The starting design is an antibody Fv set against the peptide maturation system acyl carrier-related protein of Ruminiclostridium cellobioparum, possibly a single domain of it. All structures and outcomes here are computational predictions, untested by experiment.

Target: MKNILSRQSVNEKLSNIFINRFGLDLETVANEDFDRHLLGNVFRLAPRDLVYIYMDIEREFGVSIPDEAVTSGALATINGTIDLICSQLYKIEQDAV

Starting design: VH: QVQLQESGPGLVKPSQTLSLTCTVSGGSTSGIFEFQSWIRQPPGKGLEWIGVINDSGYIAYSPSLKSRVSISWDTSKNQFSLKLSSVTPADTAVYYCARYEITFFLTSFQYWGQGTMVTVSS VL: QSALTQPPSVSGTPGQSVTISCAGANNDVGRFDYVSWYQQLPGTAPKLMIYKVSTRPSGIPDRFSGSKSGNTASLTISGLQAEDEADYYCASEEAQSETVFGTGTKLTVL

Numbering is sequential along each chain. Binder residues are marked VH or VL, and all others are the target's.

The Fv sits over the helix carrying Pro47, Arg48, Leu50 and Val51, which CDR-H3 covers with mostly hydrophobic side chains. CDR-H1 and CDR-H2 reach the loop holding His37 and Leu39, while VL meets Arg48, Val51, Tyr52 and Met55. This design is the first baseline.

## Candidate 1

Is VH p.Phe33Asn/p.Ser56Glu a gain-of-affinity pair? No, it reduces predicted affinity.

In the baseline, VH Phe33 rests on Leu50, Gly73, Leu75 and Ala76, and VH Ser56 on His37. The candidate has no reliable pose. A polar amide may suit that hydrophobic patch poorly, but the new acid could equally be responsible.

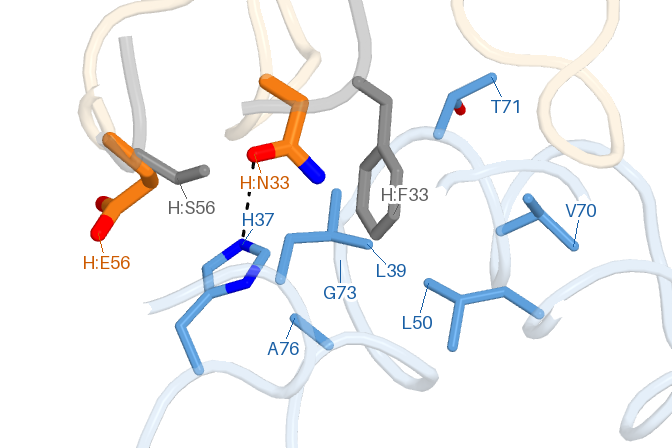
VH p.Phe33Asn/p.Ser56Glu near His37, Leu50 and Ala76, with old side chains gray, new ones orange and target residues blue. The close-ups each come from a single predicted structure, whose polar contacts are dashed; the description keeps to bonds found in a majority of the models.

## Candidate 2

Where does VH p.Phe35Leu stand relative to the baseline? Behind it in predicted binding.

VH Phe35 packs against Leu39 and Pro47, and with leucine the complex cannot be placed confidently. Hydrophobicity alone seems insufficient, perhaps because a flat ring fits particularly well against proline.

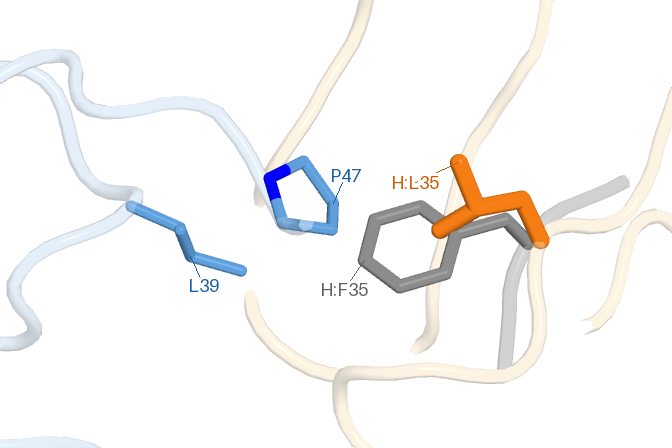
VH p.Phe35Leu with Leu39 and Pro47.

## Candidate 3

Could VH p.Ile32Gly / VL p.Tyr34Phe cost the binder some grip? No, the predicted grip tightens, and this becomes the baseline.

VH Gly32 only grazes His37 and Leu39, where isoleucine packed on His37. Without the hydroxyl, VL Phe34 keeps Val51 and Met55 and adds Tyr52. VL Arg31 also stops crowding the like-charged Arg48. Better packing or less repulsion could explain the gain, and neither edit can be credited alone.

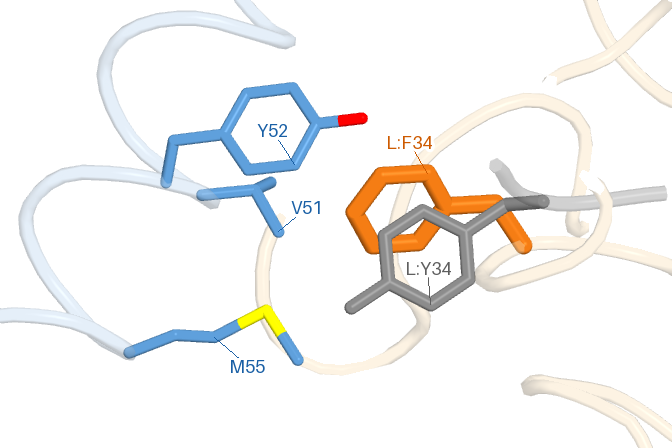
VL p.Tyr34Phe with Val51, Tyr52 and Met55.

## Candidate 4

Does VH p.Phe33Gly/p.Phe35Arg/p.Tyr58Arg/p.Leu106Phe bind less or more avidly than the baseline? Far less avidly, by prediction.

No dependable pose emerges. The edits remove the VH Phe33 ring from the Leu50 patch and change VH Phe35, Tyr58 and Leu106, which all touch Pro47. Arginines plausibly suit this nonpolar surface badly, especially with Arg48 nearby.

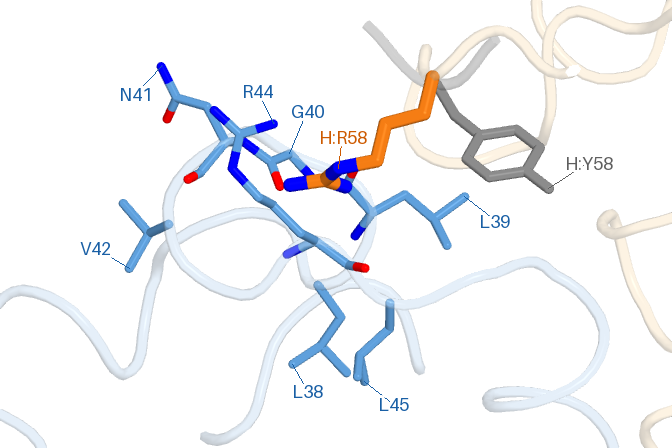
VH p.Tyr58Arg laid onto the earlier pose, near Leu39, Arg44 and Leu45.

## Candidate 5

Is VH p.Leu106Met a gain-of-affinity edit? No, predicted affinity is about unchanged, and the baseline stays.

Leucine packs on Pro47 and Arg48, whereas the more flexible methionine merely brushes Val51. VH Tyr100 picks up contact with Pro47, which may compensate.

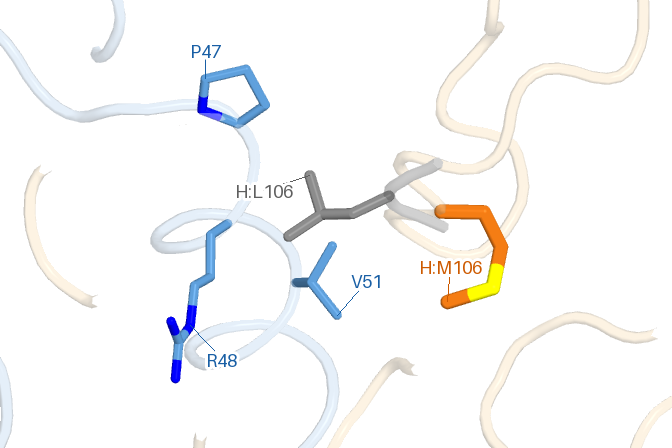
VH p.Leu106Met with Pro47, Arg48 and Val51.

## Candidate 6

Where does VH p.Phe105Tyr stand against the baseline? Roughly level in predicted binding, so it is not kept.

The ring holds on to Val51 but loses Tyr54. The added hydroxyl finds no hydrogen-bond partner on the target and appears simply to be tolerated.

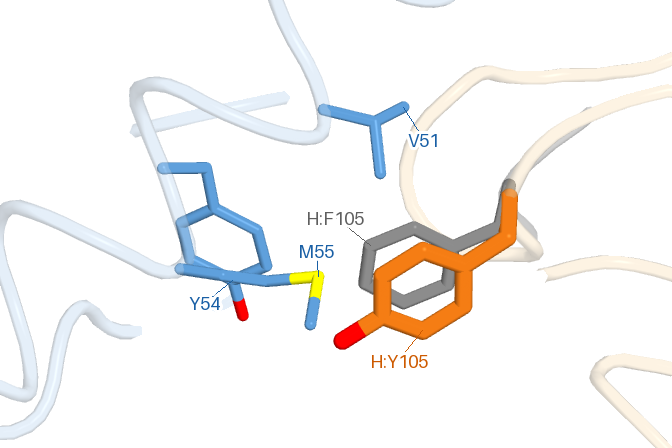
VH p.Phe105Tyr with Val51, Tyr54 and Met55.

## Candidate 7

Could VH p.Phe33Thr/p.Thr103Leu/p.Phe104Leu / VL p.Ser97Gly cost some grip? No, the predicted grip tightens greatly, and all four edits enter the baseline.

The pose shifts. VH Thr103 lay on Asp67, Val70 and Thr71, but leucine there reaches a hydrophobic patch of Leu50, Val51, Tyr54, Val70 and Leu75. VH Leu104 meets Asp67 and Val70, where phenylalanine had no steady contact. The smaller VH Thr33 retains Leu50 and Ala76, and VL position 97 remains out of contact.

Elsewhere, the VH Gly32 backbone hydrogen-bonds to His37, VH Ser56 gains Leu39 and VH Glu101 gains Val70. VH Phe105 leaves Val51 and Tyr54, and VH Tyr58 leaves Ala46. Shrinking VH position 33 may make room for VH Leu103, though no edit is isolated.

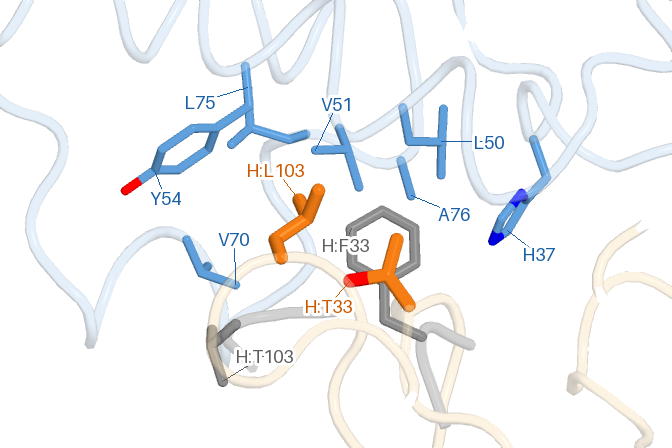
VH p.Phe33Thr/p.Thr103Leu with Leu50, Val51, Tyr54, Val70 and Leu75.

## Candidate 8

Does VH p.Gly31Glu/p.Ser56Arg/p.Leu103Trp / VL p.Phe34Tyr bind less or more avidly? Much less avidly, the prediction says.

The pose becomes uncertain. Tryptophan may be too bulky for the patch VH Leu103 occupies. Long charged side chains also replace small residues beside His37, and VL Phe34, on Val51, regains its hydroxyl. Any of these could contribute.

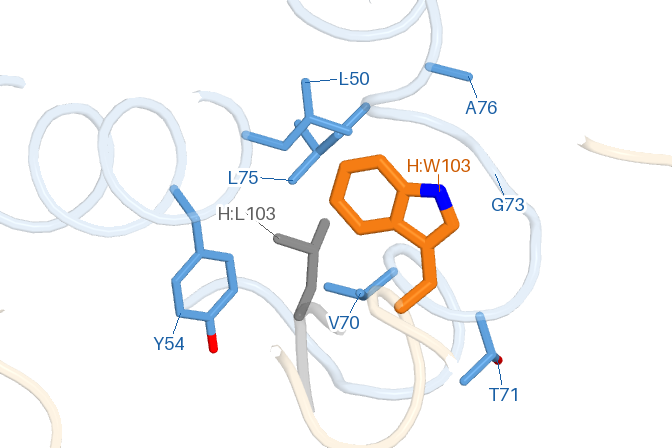
VH p.Leu103Trp with Leu50, Tyr54, Val70 and Leu75.

## Candidate 9

Is VH p.Glu101Ser a gain-of-affinity edit? No, predicted affinity drops sharply.

Glutamate packs on Val70, while serine makes no lasting contact. The VH Gly32 bond to His37 disappears, as does VH Thr33 packing on Leu50 and Ala76. New contacts, including a hydrogen bond from VL Asp33 to Tyr52, do not make up for this. VH Glu101 may therefore help position the neighboring loops as well as touch the target.

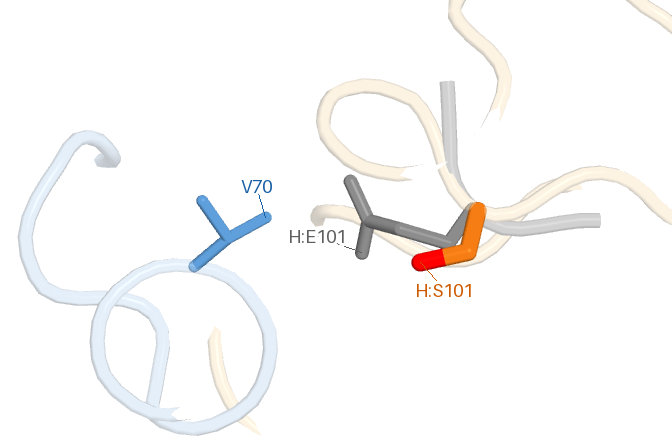
VH p.Glu101Ser with Val70.

## Candidate 10

Where does VH p.Asn54Trp/p.Leu104Ser stand relative to the baseline? About level in predicted binding, and the baseline is retained.

VH Asn54 hardly reaches His37 and Leu39, but tryptophan packs on both, plus Leu50 and Ala76. VH Ser104 trades leucine's packing for a hydrogen bond to Asp67. However, the pose shifts, the VH Gly32 bond breaks, VH Thr33 moves from Leu50 and Ala76 to Val70, and VH Glu101 nears the like-charged Asp67. Gains and losses seem to cancel.

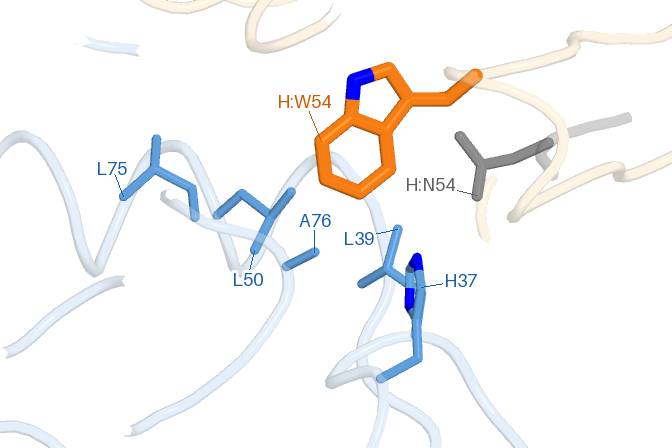
VH p.Asn54Trp with His37, Leu39, Leu50 and Ala76.

## Candidate 11

Could VH p.Gly31Glu/p.Asn54Phe/p.Ser56Trp/p.Leu103Ser cost some grip? Yes, the predicted grip loosens severely.

There is no trustworthy pose. Serine is probably too small and polar to replace VH Leu103 against Leu50, Val51 and their neighbors. The other edits all add bulk near His37, so crowding is another possible cause.

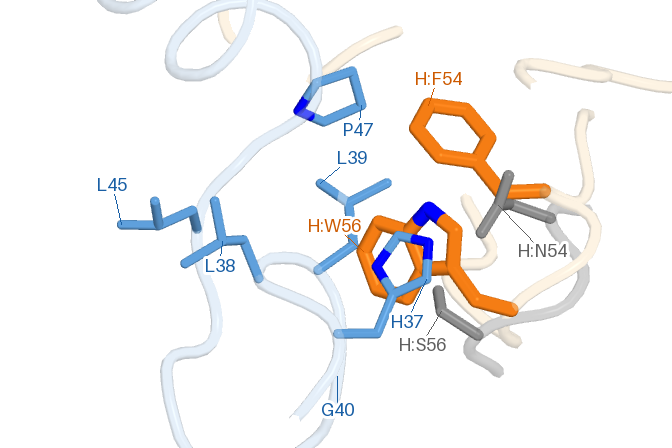
VH p.Asn54Phe/p.Ser56Trp laid onto the earlier pose, near His37, Leu39 and Pro47.

## Candidate 12

Does VH p.Phe35Trp / VL p.Glu94Ser bind less or more avidly? It is predicted to bind far less avidly.

No confident placement results. Tryptophan may overfill the space VH Phe35 takes beside Leu39 and Pro47. VL Glu94 only skims Arg48, but losing its negative charge could matter too.

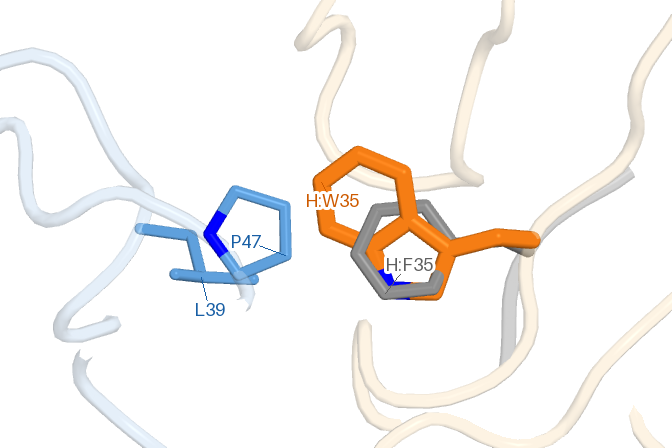
VH p.Phe35Trp with Leu39 and Pro47.

## Candidate 13

Is VH p.Gly31Leu/p.Phe35Tyr/p.Tyr58Trp/p.Ile102Met a gain-of-affinity combination? No, it greatly reduces predicted affinity.

VH Leu31 packs on Ser72 and Gly73 and bonds to His37 through its backbone, and VH Trp58 adds Ala46 to Pro47. But VH Tyr35 loses Leu39, and VH Met102 exchanges Pro47 and Val51 for Leu50. The VH Gly32 bond and VH Thr33 packing vanish as well. The new contacts apparently displace more useful ones.

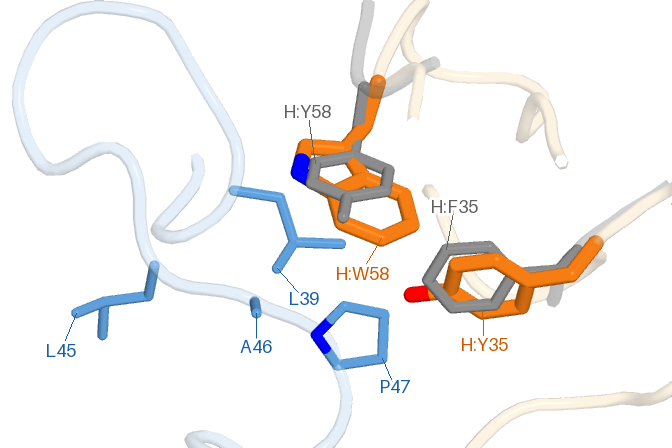
VH p.Phe35Tyr/p.Tyr58Trp with Leu39, Ala46 and Pro47.

## Candidate 14

Where does VL p.Ala95Tyr stand against the baseline? Ahead in predicted binding, and it is carried forward.

Alanine scarcely touches Arg48. Tyrosine packs against Ala46, Arg48, Asp49 and Tyr52, hydrogen-bonds to Asp49, and makes a backbone-to-backbone bond with Arg48. A ring with a polar tip seems well matched to this partly charged end of the helix, and here the gain belongs to a single edit.

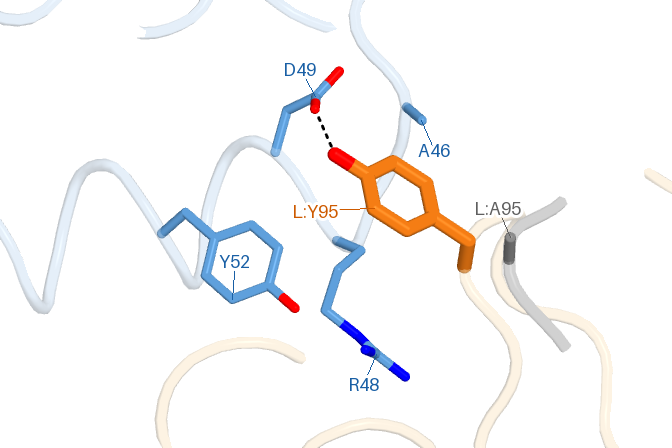
VL p.Ala95Tyr with Ala46, Arg48, Asp49 and Tyr52.

## Candidate 15

Could VH p.Asn54Phe/p.Ile102Thr / VL p.Phe34Tyr/p.Glu94Asp cost some grip? Yes, the predicted grip loosens a great deal.

The pose shifts, and VH Thr102 lies on Val70 and Thr71 instead of isoleucine's Pro47 and Val51. VH Phe54 packs on His37, VL Tyr34 moves from Arg48 to Val51, and VL Asp94 has no steady contact. Although VL Gln96 gains a backbone bond to Arg48, VL Glu93 loses its own, VL Tyr95 leaves Ala46 and VH Glu101 leaves Val70. Weaker hydrophobic anchoring at VH position 102 is one possible cause.

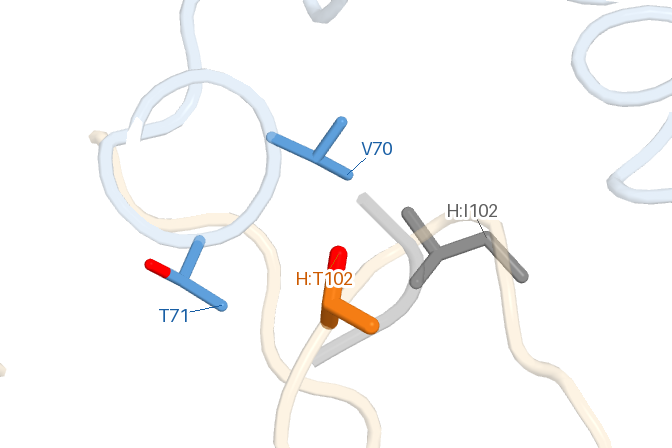
VH p.Ile102Thr with Val70 and Thr71, the old binder laid onto the new pose.

## What the target wants

Candidate 14 is the best design overall, with a confidently modelled interface and much better predicted binding than the start. It carries VH p.Ile32Gly/p.Phe33Thr/p.Thr103Leu/p.Phe104Leu and VL p.Tyr34Phe/p.Ala95Tyr/p.Ser97Gly.

Final design: VH: QVQLQESGPGLVKPSQTLSLTCTVSGGSTSGGTEFQSWIRQPPGKGLEWIGVINDSGYIAYSPSLKSRVSISWDTSKNQFSLKLSSVTPADTAVYYCARYEILLFLTSFQYWGQGTMVTVSS VL: QSALTQPPSVSGTPGQSVTISCAGANNDVGRFDFVSWYQQLPGTAPKLMIYKVSTRPSGIPDRFSGSKSGNTASLTISGLQAEDEADYYCASEEYQGETVFGTGTKLTVL

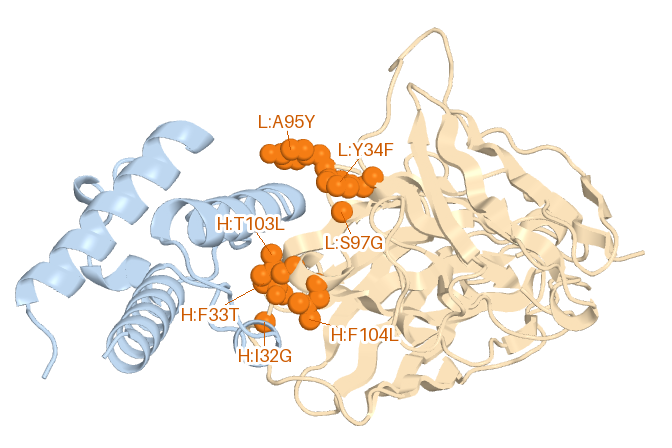
The final complex, with the target pale blue, the binder pale orange and side chains differing from the start as orange spheres.

The predictions favor medium-sized hydrophobic side chains at the center: VH Ile102 on Pro47 and Val51, and VH Leu103 among Leu50, Val51, Tyr54, Val70 and Leu75. They favor phenylalanine at VH position 35 against Leu39 and Pro47, glutamate over serine at VH position 101, and tyrosine at VL position 95 beside Arg48 and Asp49. Small residues at VH positions 31, 32, 33 and 56 accompany the backbone bond to His37, though their separate contributions are untested. VH positions 105 and 106 tolerate conservative swaps in the earlier pose.

The predictions discourage replacing VH Phe35, putting very large or small polar residues at VH position 103, and adding long charged side chains near His37 or Pro47, although most of this evidence comes from combined edits. Extra bulk looks most useful where it adds contacts without dislodging existing ones.